The target is a lipoprotein from the bacterium Kribbella. Its binding site combines a loop near the N-terminus, a stretch rich in glycine and threonine, and neighbouring strands that display basic, aromatic and glutamine side chains.

Target sequence: MRLTRTGLAAIVLCATAVLTGCGPRFAAAKVGMTVDDSGNPVIVLEDCKEGDMVELQLFDESLPAQPNSTGGTTTLPIAVYTASKGSKSVRQIPVRSGGDGWKPVTVVNDLSPRTSYKVRSWGEDHQSFGGQTIFTPNDLKTLTPGEVRYGVQVKTASGVYEDQYRVSPLDEFNCD

Starting nanobody sequence: EVQLVESGGGLVQAGGSLRLSCVASGITLRTNAMAWYRQPPGNERDWVATIFSDETGYADSVKGRFTVSRDNAKNTLYLQMNSLEPEDTATYYCWDRLRNIWGQGTLVTVSS

In silico complex, binder last:
């Protein structure tokens, strides 16, 4: 199957928002969460496509979606971080300040321990999706620096995939 | 193996409503960008609606009449179609954008 006429329209619409027709392409990237030495949340990004990821968004999942111009809904991030396309490496981005080449566009206040938050990564103009992870600050209390918590899809015995979360050493958090 | 199976199509009078379902296996819908497309008889496949996480969007021709939604417990994508018009007659497909996987489609016929 292929996108013919819709493919051209999707190119134009994708330049404005992910929800206007085509959705994002899969990008080879991974997102997880770690902590610094004081226990503060740190975003972990492995950009498998050599600097394709240029935007990170943080969402508070307790906040309601907002109407958009298409008659649908969108969610507004509570924090946004940007970077230039750059060299490959695992990046560690403190939630409060940005870092490791990622600059905050908006800053976030303290996170509530039981609130569910979501981090997403994006390529330029939201044309590629690098992944996402969901966490509460309480989920991170058992981590030490150098460990990363991330989501995986696991096939159940009934054949349905479910989201589960795993912890691995940071140096094993790669795209292989 | 990832599979998408649409259902809920049929014959309906203009002004009526239908709800289409797309049951997914081999993936969880919660984390995927999913879309509905439709192919009118003798025409190309047109985008209808997209859902990604909690975000949704619609083609101009259906906005206000159609609603895309997801039930994560049933791993099912829905398209609620209200105020149907004869030009909505088409085979409707769900699409997993990330893996470029399509369902087999379900036919909707809107009579005048």
């Amino acid at each position: 199957m292929r996108l013919t006429r819709t493919g051209l329209a999707a190119i134009v619409l994708c330049a404005t928002a992910v929800l206007t027709g085509c959705g994002p392409r899969f990008a080879a990237a991974k997102v997880g969460m770690t902590v610094d030495d004081s226990g503060n949340p740190v975003i972990v990004l492995e950009d498998c496509k050599e600097g394709d990821m240029v935007e990170l968004q943080l969402f508070d999942e307790s906040l309601p979606a907002q109407p958009n111009s298409t008659g649908g809904t969108t969610t507004l991030p509570i924090a946004v971080y940007t970077a230039s396309k750059g060299s490959k490496s695992v990046r560690q981005i403190p939630v409060r300040s940005g870092g490791d080449g990622w600059k905050p566009v908006t800053v976030v206040n303290d996170l509530s321990p039981r609130t569910s938050y979501k981090v997403r990564s994006w390529g330029e103009d939201h044309q590629s999706f690098g992944g996402q992870t969901i966490f509460t600050p309480n989920d991170l209390k058992t981590l030490t620096p150098g460990e990363v918590r991330y989501g995986v899809q696991v096939k159940t015995a009934s054949g349905v995939y479910e989201d589960q979360y795993r912890v691995s050493p940071l140096d094993e958090f790669n795209c292989d | 193996e990832v599979q998408l199976v649409e259902s809920g199509g049929g014959l309906v009078q203009a002004g009526g409503s239908l709800r289409l379902s797309c049951v997914a296996s081999g993936i969880t819908l919660r984390t995927n960008a999913m879309a509905w497309y439709r192919q009118p008889p003798g025409n190309e496949r047109d985008w209808v609606a997209t859902i990604f996480s909690d975000e949704t969007g619609y083609a101009d021709s259906v906005k206000g009449r159609f609603t895309v939604s997801r039930d994560n417990a049933k791993n099912t994508l829905y398209l609620q179609m209200n105020s149907l018009e004869p030009e909505d007659t088409a085979t409707y497909y769900c699409w997993d954008r990330l893996r470029n996987i399509w369902g087999q489609g379900t036919l909707v016929t809107v009579s005048s």

Residues are numbered sequentially along each chain, not by an antibody scheme. Every structure and effect described here is computed, and none has been confirmed by experiment.

The first variant, T56R+R97W, reduces predicted binding. In the starting design, binder Thr56 in CDR2 hydrogen-bonds to target Asn68 and Thr73, while Arg97 in CDR3 lies along the target loop from Cys22 to Arg25 and bonds to its backbone. The variant cannot be placed reliably, so its contacts are unknown and neither swap can be singled out.

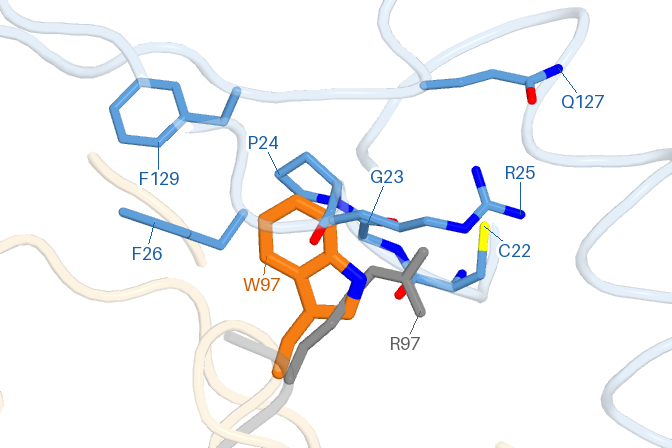
R97W overlaid on the earlier pose, with the old side chain gray, the new one orange, and target residues including Gly23, Pro24 and Arg25 blue. In every panel, a dashed line is a polar contact in that particular model; only those that persist from model to model count as bonds in the text.

With D54Y+T56S, predicted binding is weaker. Replacing Asp54 in CDR2 removes a negative charge near target Glu61, and serine keeps the hydroxyl of binder Thr56 while dropping its methyl group. Both sound reasonable, but no dependable binding geometry emerges to explain the loss.

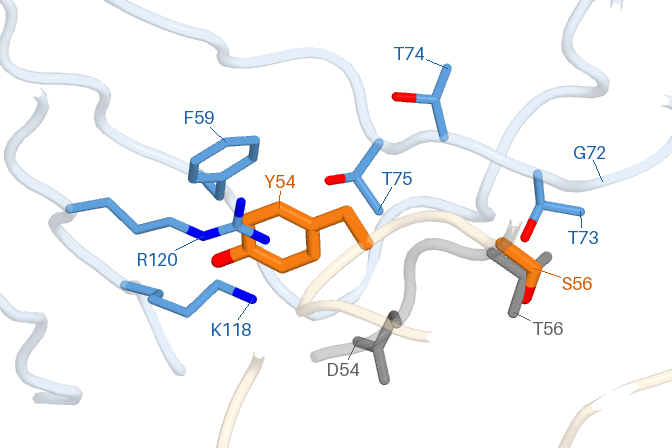
D54Y+T56S overlaid on the earlier pose, near target Thr73, Thr75, Lys118 and Arg120.

I27L leaves predicted binding essentially unchanged. Either side chain at this CDR1 position only grazes target Tyr161, so moving a methyl branch probably matters little. The starting sequence remains the working design.

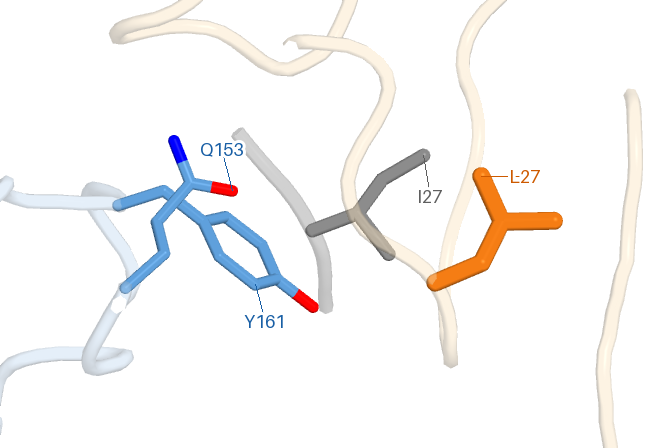
I27L beside target Gln153 and Tyr161.

I27W+D54I+R97V is predicted to be harmful. It enlarges a peripheral residue and makes two charged ones hydrophobic. Valine cannot supply the side-chain hydrogen bonds that arginine offers the target loop, but without a trustworthy model of the complex this is only a possible cause.

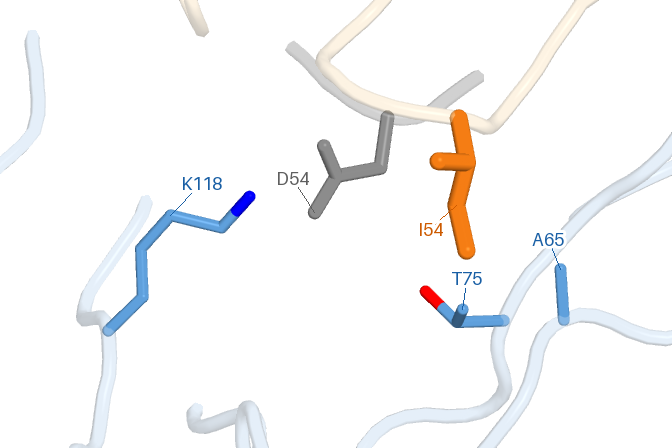
D54I near target Ala65, Thr75 and Lys118.

With L98W, the modelled interface improves. Leu98 in CDR3 rested against target Phe26. Tryptophan keeps that contact, reaches target Phe129 and hydrogen-bonds to the backbone of Pro24. Its broad ring and NH donor appear to suit a patch where aromatic side chains adjoin exposed backbone. This variant becomes the working design.

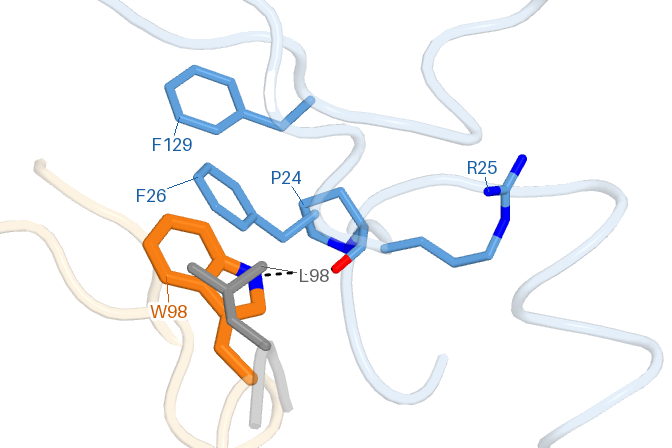
L98W among target Pro24, Arg25, Phe26 and Phe129.

Adding T31Y+G57H makes predicted binding stronger. Both original residues only skimmed the target. Now Tyr31 in CDR1 sits against target Phe129 and Gln132, and His57 in CDR2 meets target Thr70. Elsewhere, binder Ser53 gains a hydrogen bond to target Gln132, while framework Trp47 loses some packing. The larger side chains probably fill unused space, though their separate contributions are unknown. Both are carried forward.

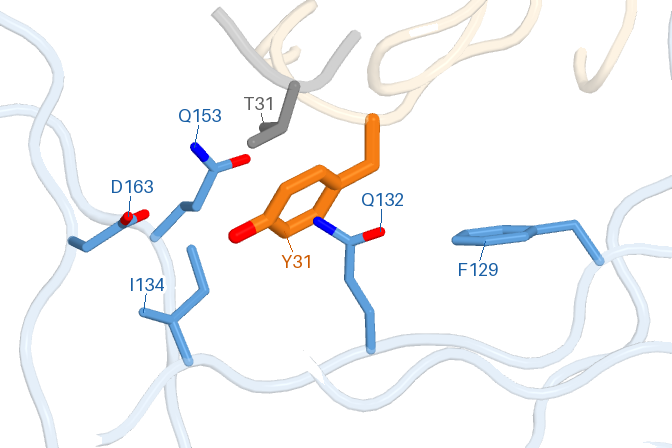
T31Y near target Phe129, Gln132 and Gln153.

The predicted effect of D54P is strongly negative. In the working design, Asp54 forms salt bridges with target Lys118 and Arg120, despite the nearby Glu61. Proline trades these for contacts with target Thr73 and Thr75, and the binder shifts, losing its hydrogen bonds to target Gly21. Both the missing charge and proline's constrained backbone could be responsible.

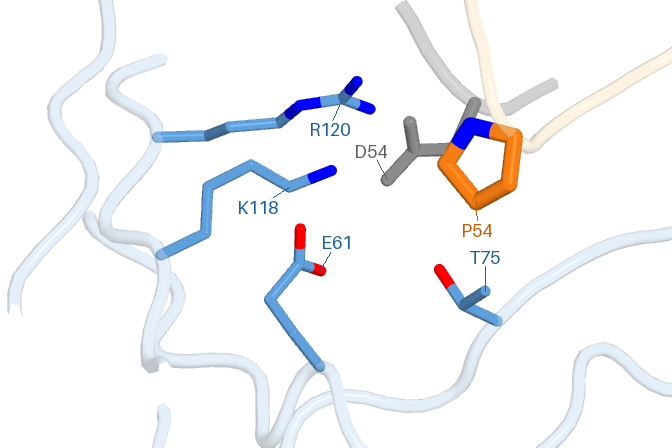
D54P with target Glu61, Thr75, Lys118 and Arg120.

S53V+Y58R+W98R greatly reduces predicted binding. The swaps remove the hydroxyl that bonded to target Arg120 and Gln132, the ring lying over Gly71 and Gly72, and the tryptophan spanning Phe26 and Phe129. No reliable arrangement is found, so the damage cannot be apportioned.

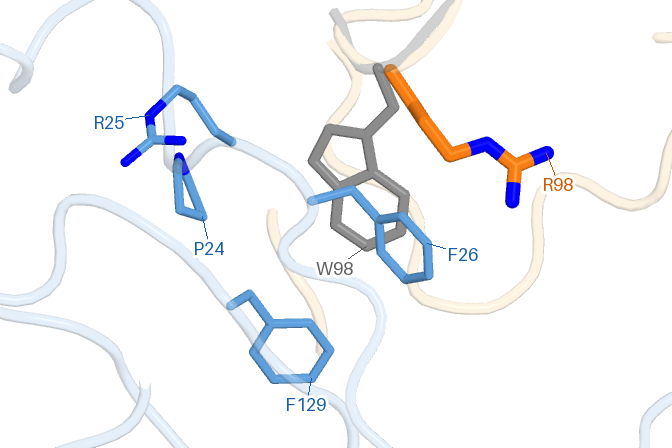
W98R overlaid on the earlier pose, with target Pro24, Arg25, Phe26 and Phe129.

Y31H is predicted to be harmless, with no clear gain. Histidine exchanges tyrosine's packing against target Phe129 and Gln132 for hydrogen bonds to Gln132 and Asp163. Neighbouring CDR1 residues lose touch with target Gln153, while contacts form around target Thr20. These changes seem to balance, and the working design keeps Tyr31.

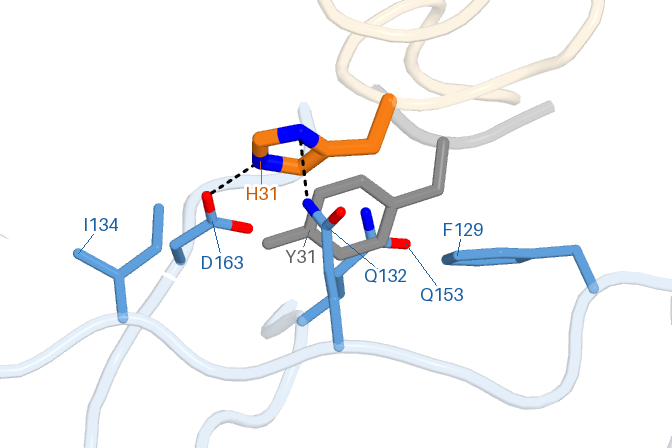
Y31H near target Phe129, Gln132 and Asp163.

With T56P, the modelled interface deteriorates sharply. Binder Thr56 pairs backbone to backbone with target Thr73, as adjacent strands do, and adds side-chain hydrogen bonding. Proline has neither a backbone NH nor a hydroxyl, so it probably breaks this pairing, although the variant's placement is too uncertain to show it.

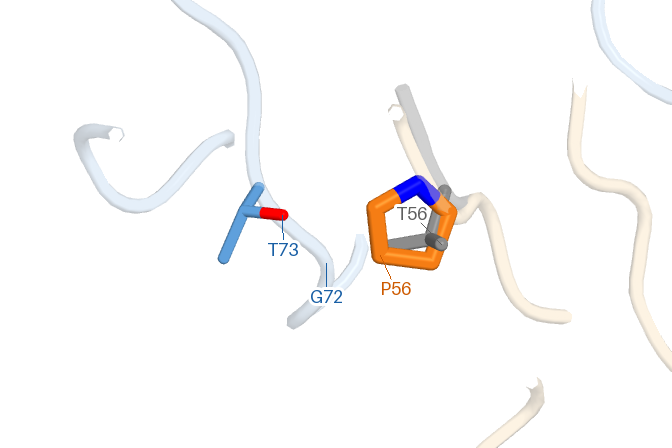
T56P overlaid on the earlier pose, beside target Gly72 and Thr73.

E55S+R97L weakens predicted binding. Glu55 in CDR2 formed a salt bridge with target Arg120, whereas serine bonds only to the backbone of target Thr75. Binder Leu97 finds no lasting contact where arginine had engaged target Cys14 and Cys22 through Arg25. The binder also shifts and loses its hold on target Gly21. Either swap could account for the decline.

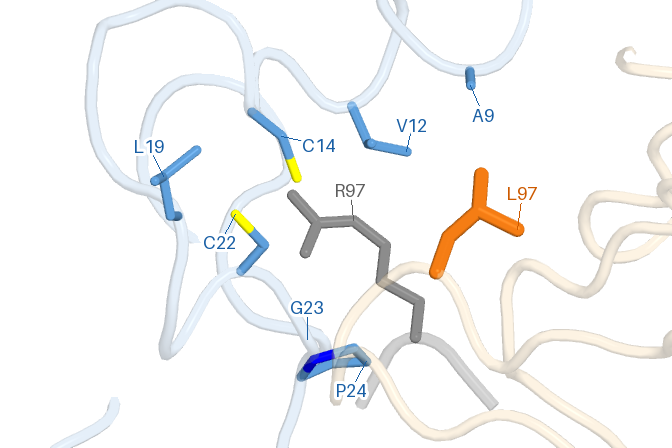
R97L near target Cys14, Cys22, Gly23 and Pro24.

Predicted binding is about the same with Y31W+T50Y+E55D. Binder Trp31 reaches target Gln153 and Asp163, and Tyr50 in CDR2 replaces a hydrogen bond to target Gly21 with packing along Gly21 to Gly23. Binder Asp55 keeps the salt bridge to target Arg120 and bonds to Thr75. However, binder Asp54 loses its own bridge to that arginine, and Ser53 its bond to target Gln132. Gains and losses may cancel, and the variant is set aside.

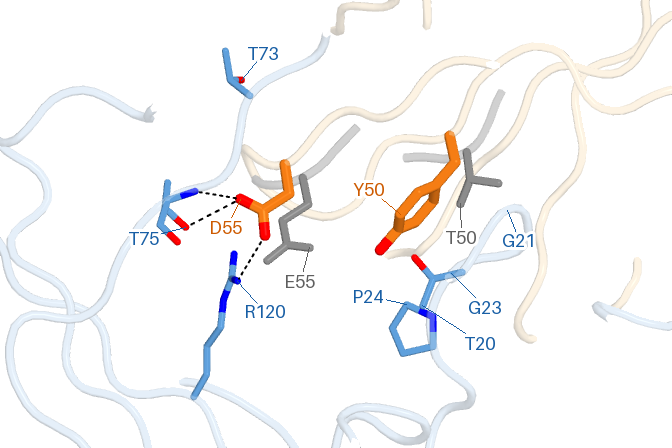
T50Y+E55D with target Gly21, Gly23, Thr75 and Arg120.

I27T+Y31F+Y58R is predicted to be very harmful. Binder position 27 stays marginal, and Phe31 keeps target Gln132 while exchanging Phe129 for Asp163. Binder Arg58 contacts target Gly71 but lacks the old packing on Gly72 and backbone bond to Thr70. Glycines leave a flat surface suited to an aromatic ring, making Y58R a plausible culprit, though it is not tested alone.

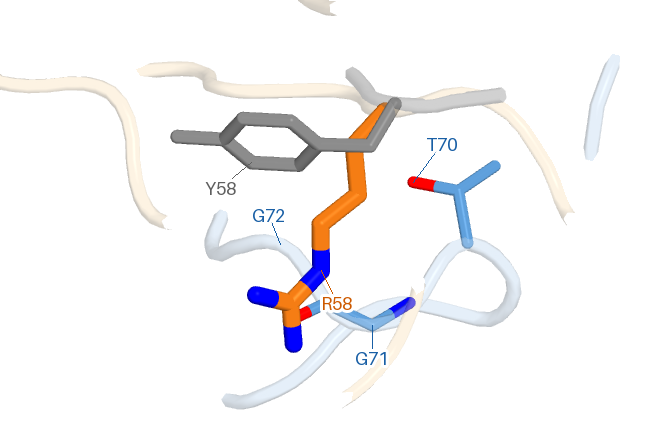
Y58R against target Thr70, Gly71 and Gly72.

Y31D+N100D has a neutral predicted effect. Binder Asp31 still touches target Phe129 and Gln132, adding a hydrogen bond to the latter, which suggests that this position does not require a ring. Position 100 in CDR3 has no persistent target contact before or after. Neither swap is kept.

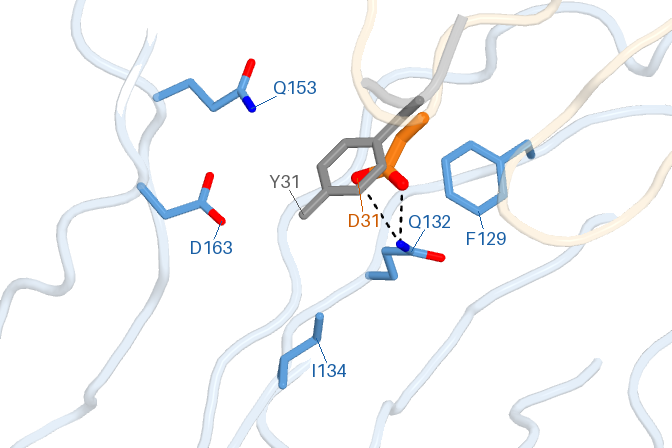
Y31D near target Phe129, Gln132 and Asp163.

I27F+E55D+N100E improves predicted binding. Of the new residues, only Asp55 steadily contacts the target. Shorter than glutamate, it retains the salt bridge to target Arg120 and packing on Thr74, while its hydrogen bonding moves to Thr75. Salt bridges from binder Arg30 to target Asp163 and binder Asp54 to target Arg120 disappear. It is tempting to credit E55D, but an earlier variant containing it showed no gain, so the contacts do not fully explain this result. All three swaps enter the working design.

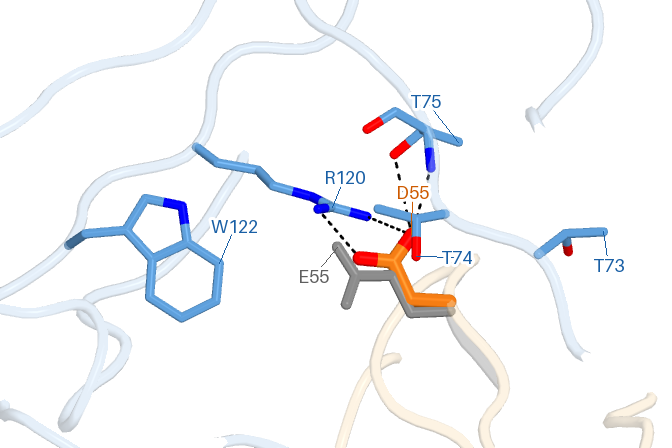
E55D with target Thr74, Thr75 and Arg120.

Predicted binding is far weaker with T28K+F52L+R97E. Lys28 in CDR1 keeps threonine's partners, target Gln153 and Tyr161. Leu52 in CDR2 retains target Trp122 but loses Pro24 and Phe129, and binder Glu97 disengages from the target loop as the nanobody shifts. An acid might seem a good match for target Arg25, but glutamate cannot donate hydrogen bonds to backbone carbonyls, which may matter more here.

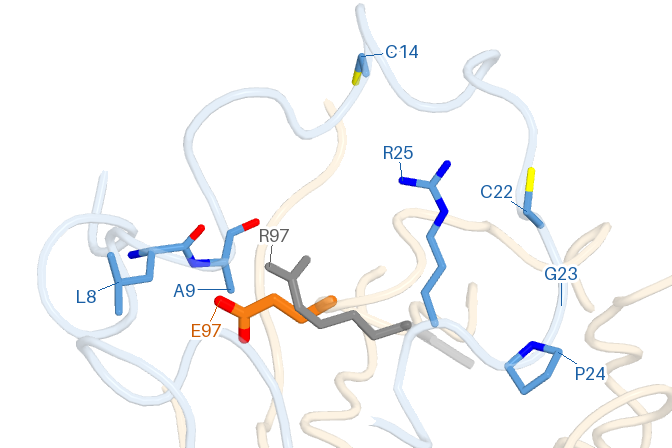
R97E near target Cys14, Cys22, Gly23, Pro24 and Arg25.

D54E+R97K+W98D has a negative predicted effect. Binder Glu54 bridges to both Lys118 and Arg120 of the target, but Lys97 loses target Cys14 and the hydrogen bond to Pro24. Binder Asp98 holds target Phe26 while giving up Pro24, Arg25 and Phe129. The thinner CDR3 contact probably outweighs the added charge pairing.

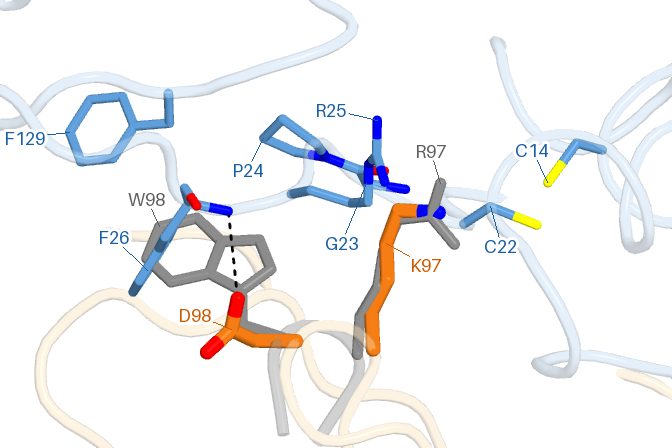
R97K+W98D with target Gly23, Pro24, Arg25, Phe26 and Phe129.

The best design overall is I27F+T31Y+E55D+G57H+L98W+N100E. Its predicted binding is much stronger than that of the start, although its modelled interface is only moderately certain.

Final sequence: EVQLVESGGGLVQAGGSLRLSCVASGFTLRYNAMAWYRQPPGNERDWVATIFSDDTHYADSVKGRFTVSRDNAKNTLYLQMNSLEPEDTATYYCWDRWREIWGQGTLVTVSS

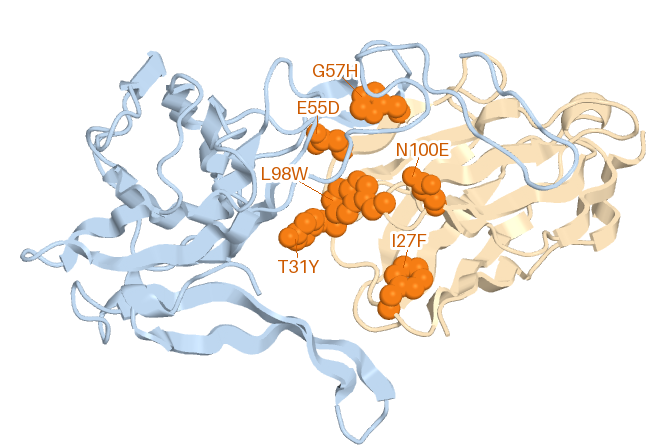
The final complex, with the target pale blue, the binder pale orange and side chains that differ from the start as orange spheres.

For this target, the predictions favor a binder whose CDR3 grips the N-terminal loop, with Arg97 bonding to its backbone and Trp98 reaching target Phe26 and Phe129. Trp98 is the only gain traced to a single swap. In CDR2 they favor Thr56 paired with target Thr73, acids at 54 and 55 facing target Lys118 and Arg120, and, on evidence from combined swaps, aromatic rings at 52 and 58. Binder Tyr31 and His57 help as a pair, though position 31 also accepts histidine or aspartate, and positions 27 and 100 make little direct contact. The predictions argue against proline at 54 or 56, and against combinations that replace Arg97 or strip the rings from 52, 58 or 98.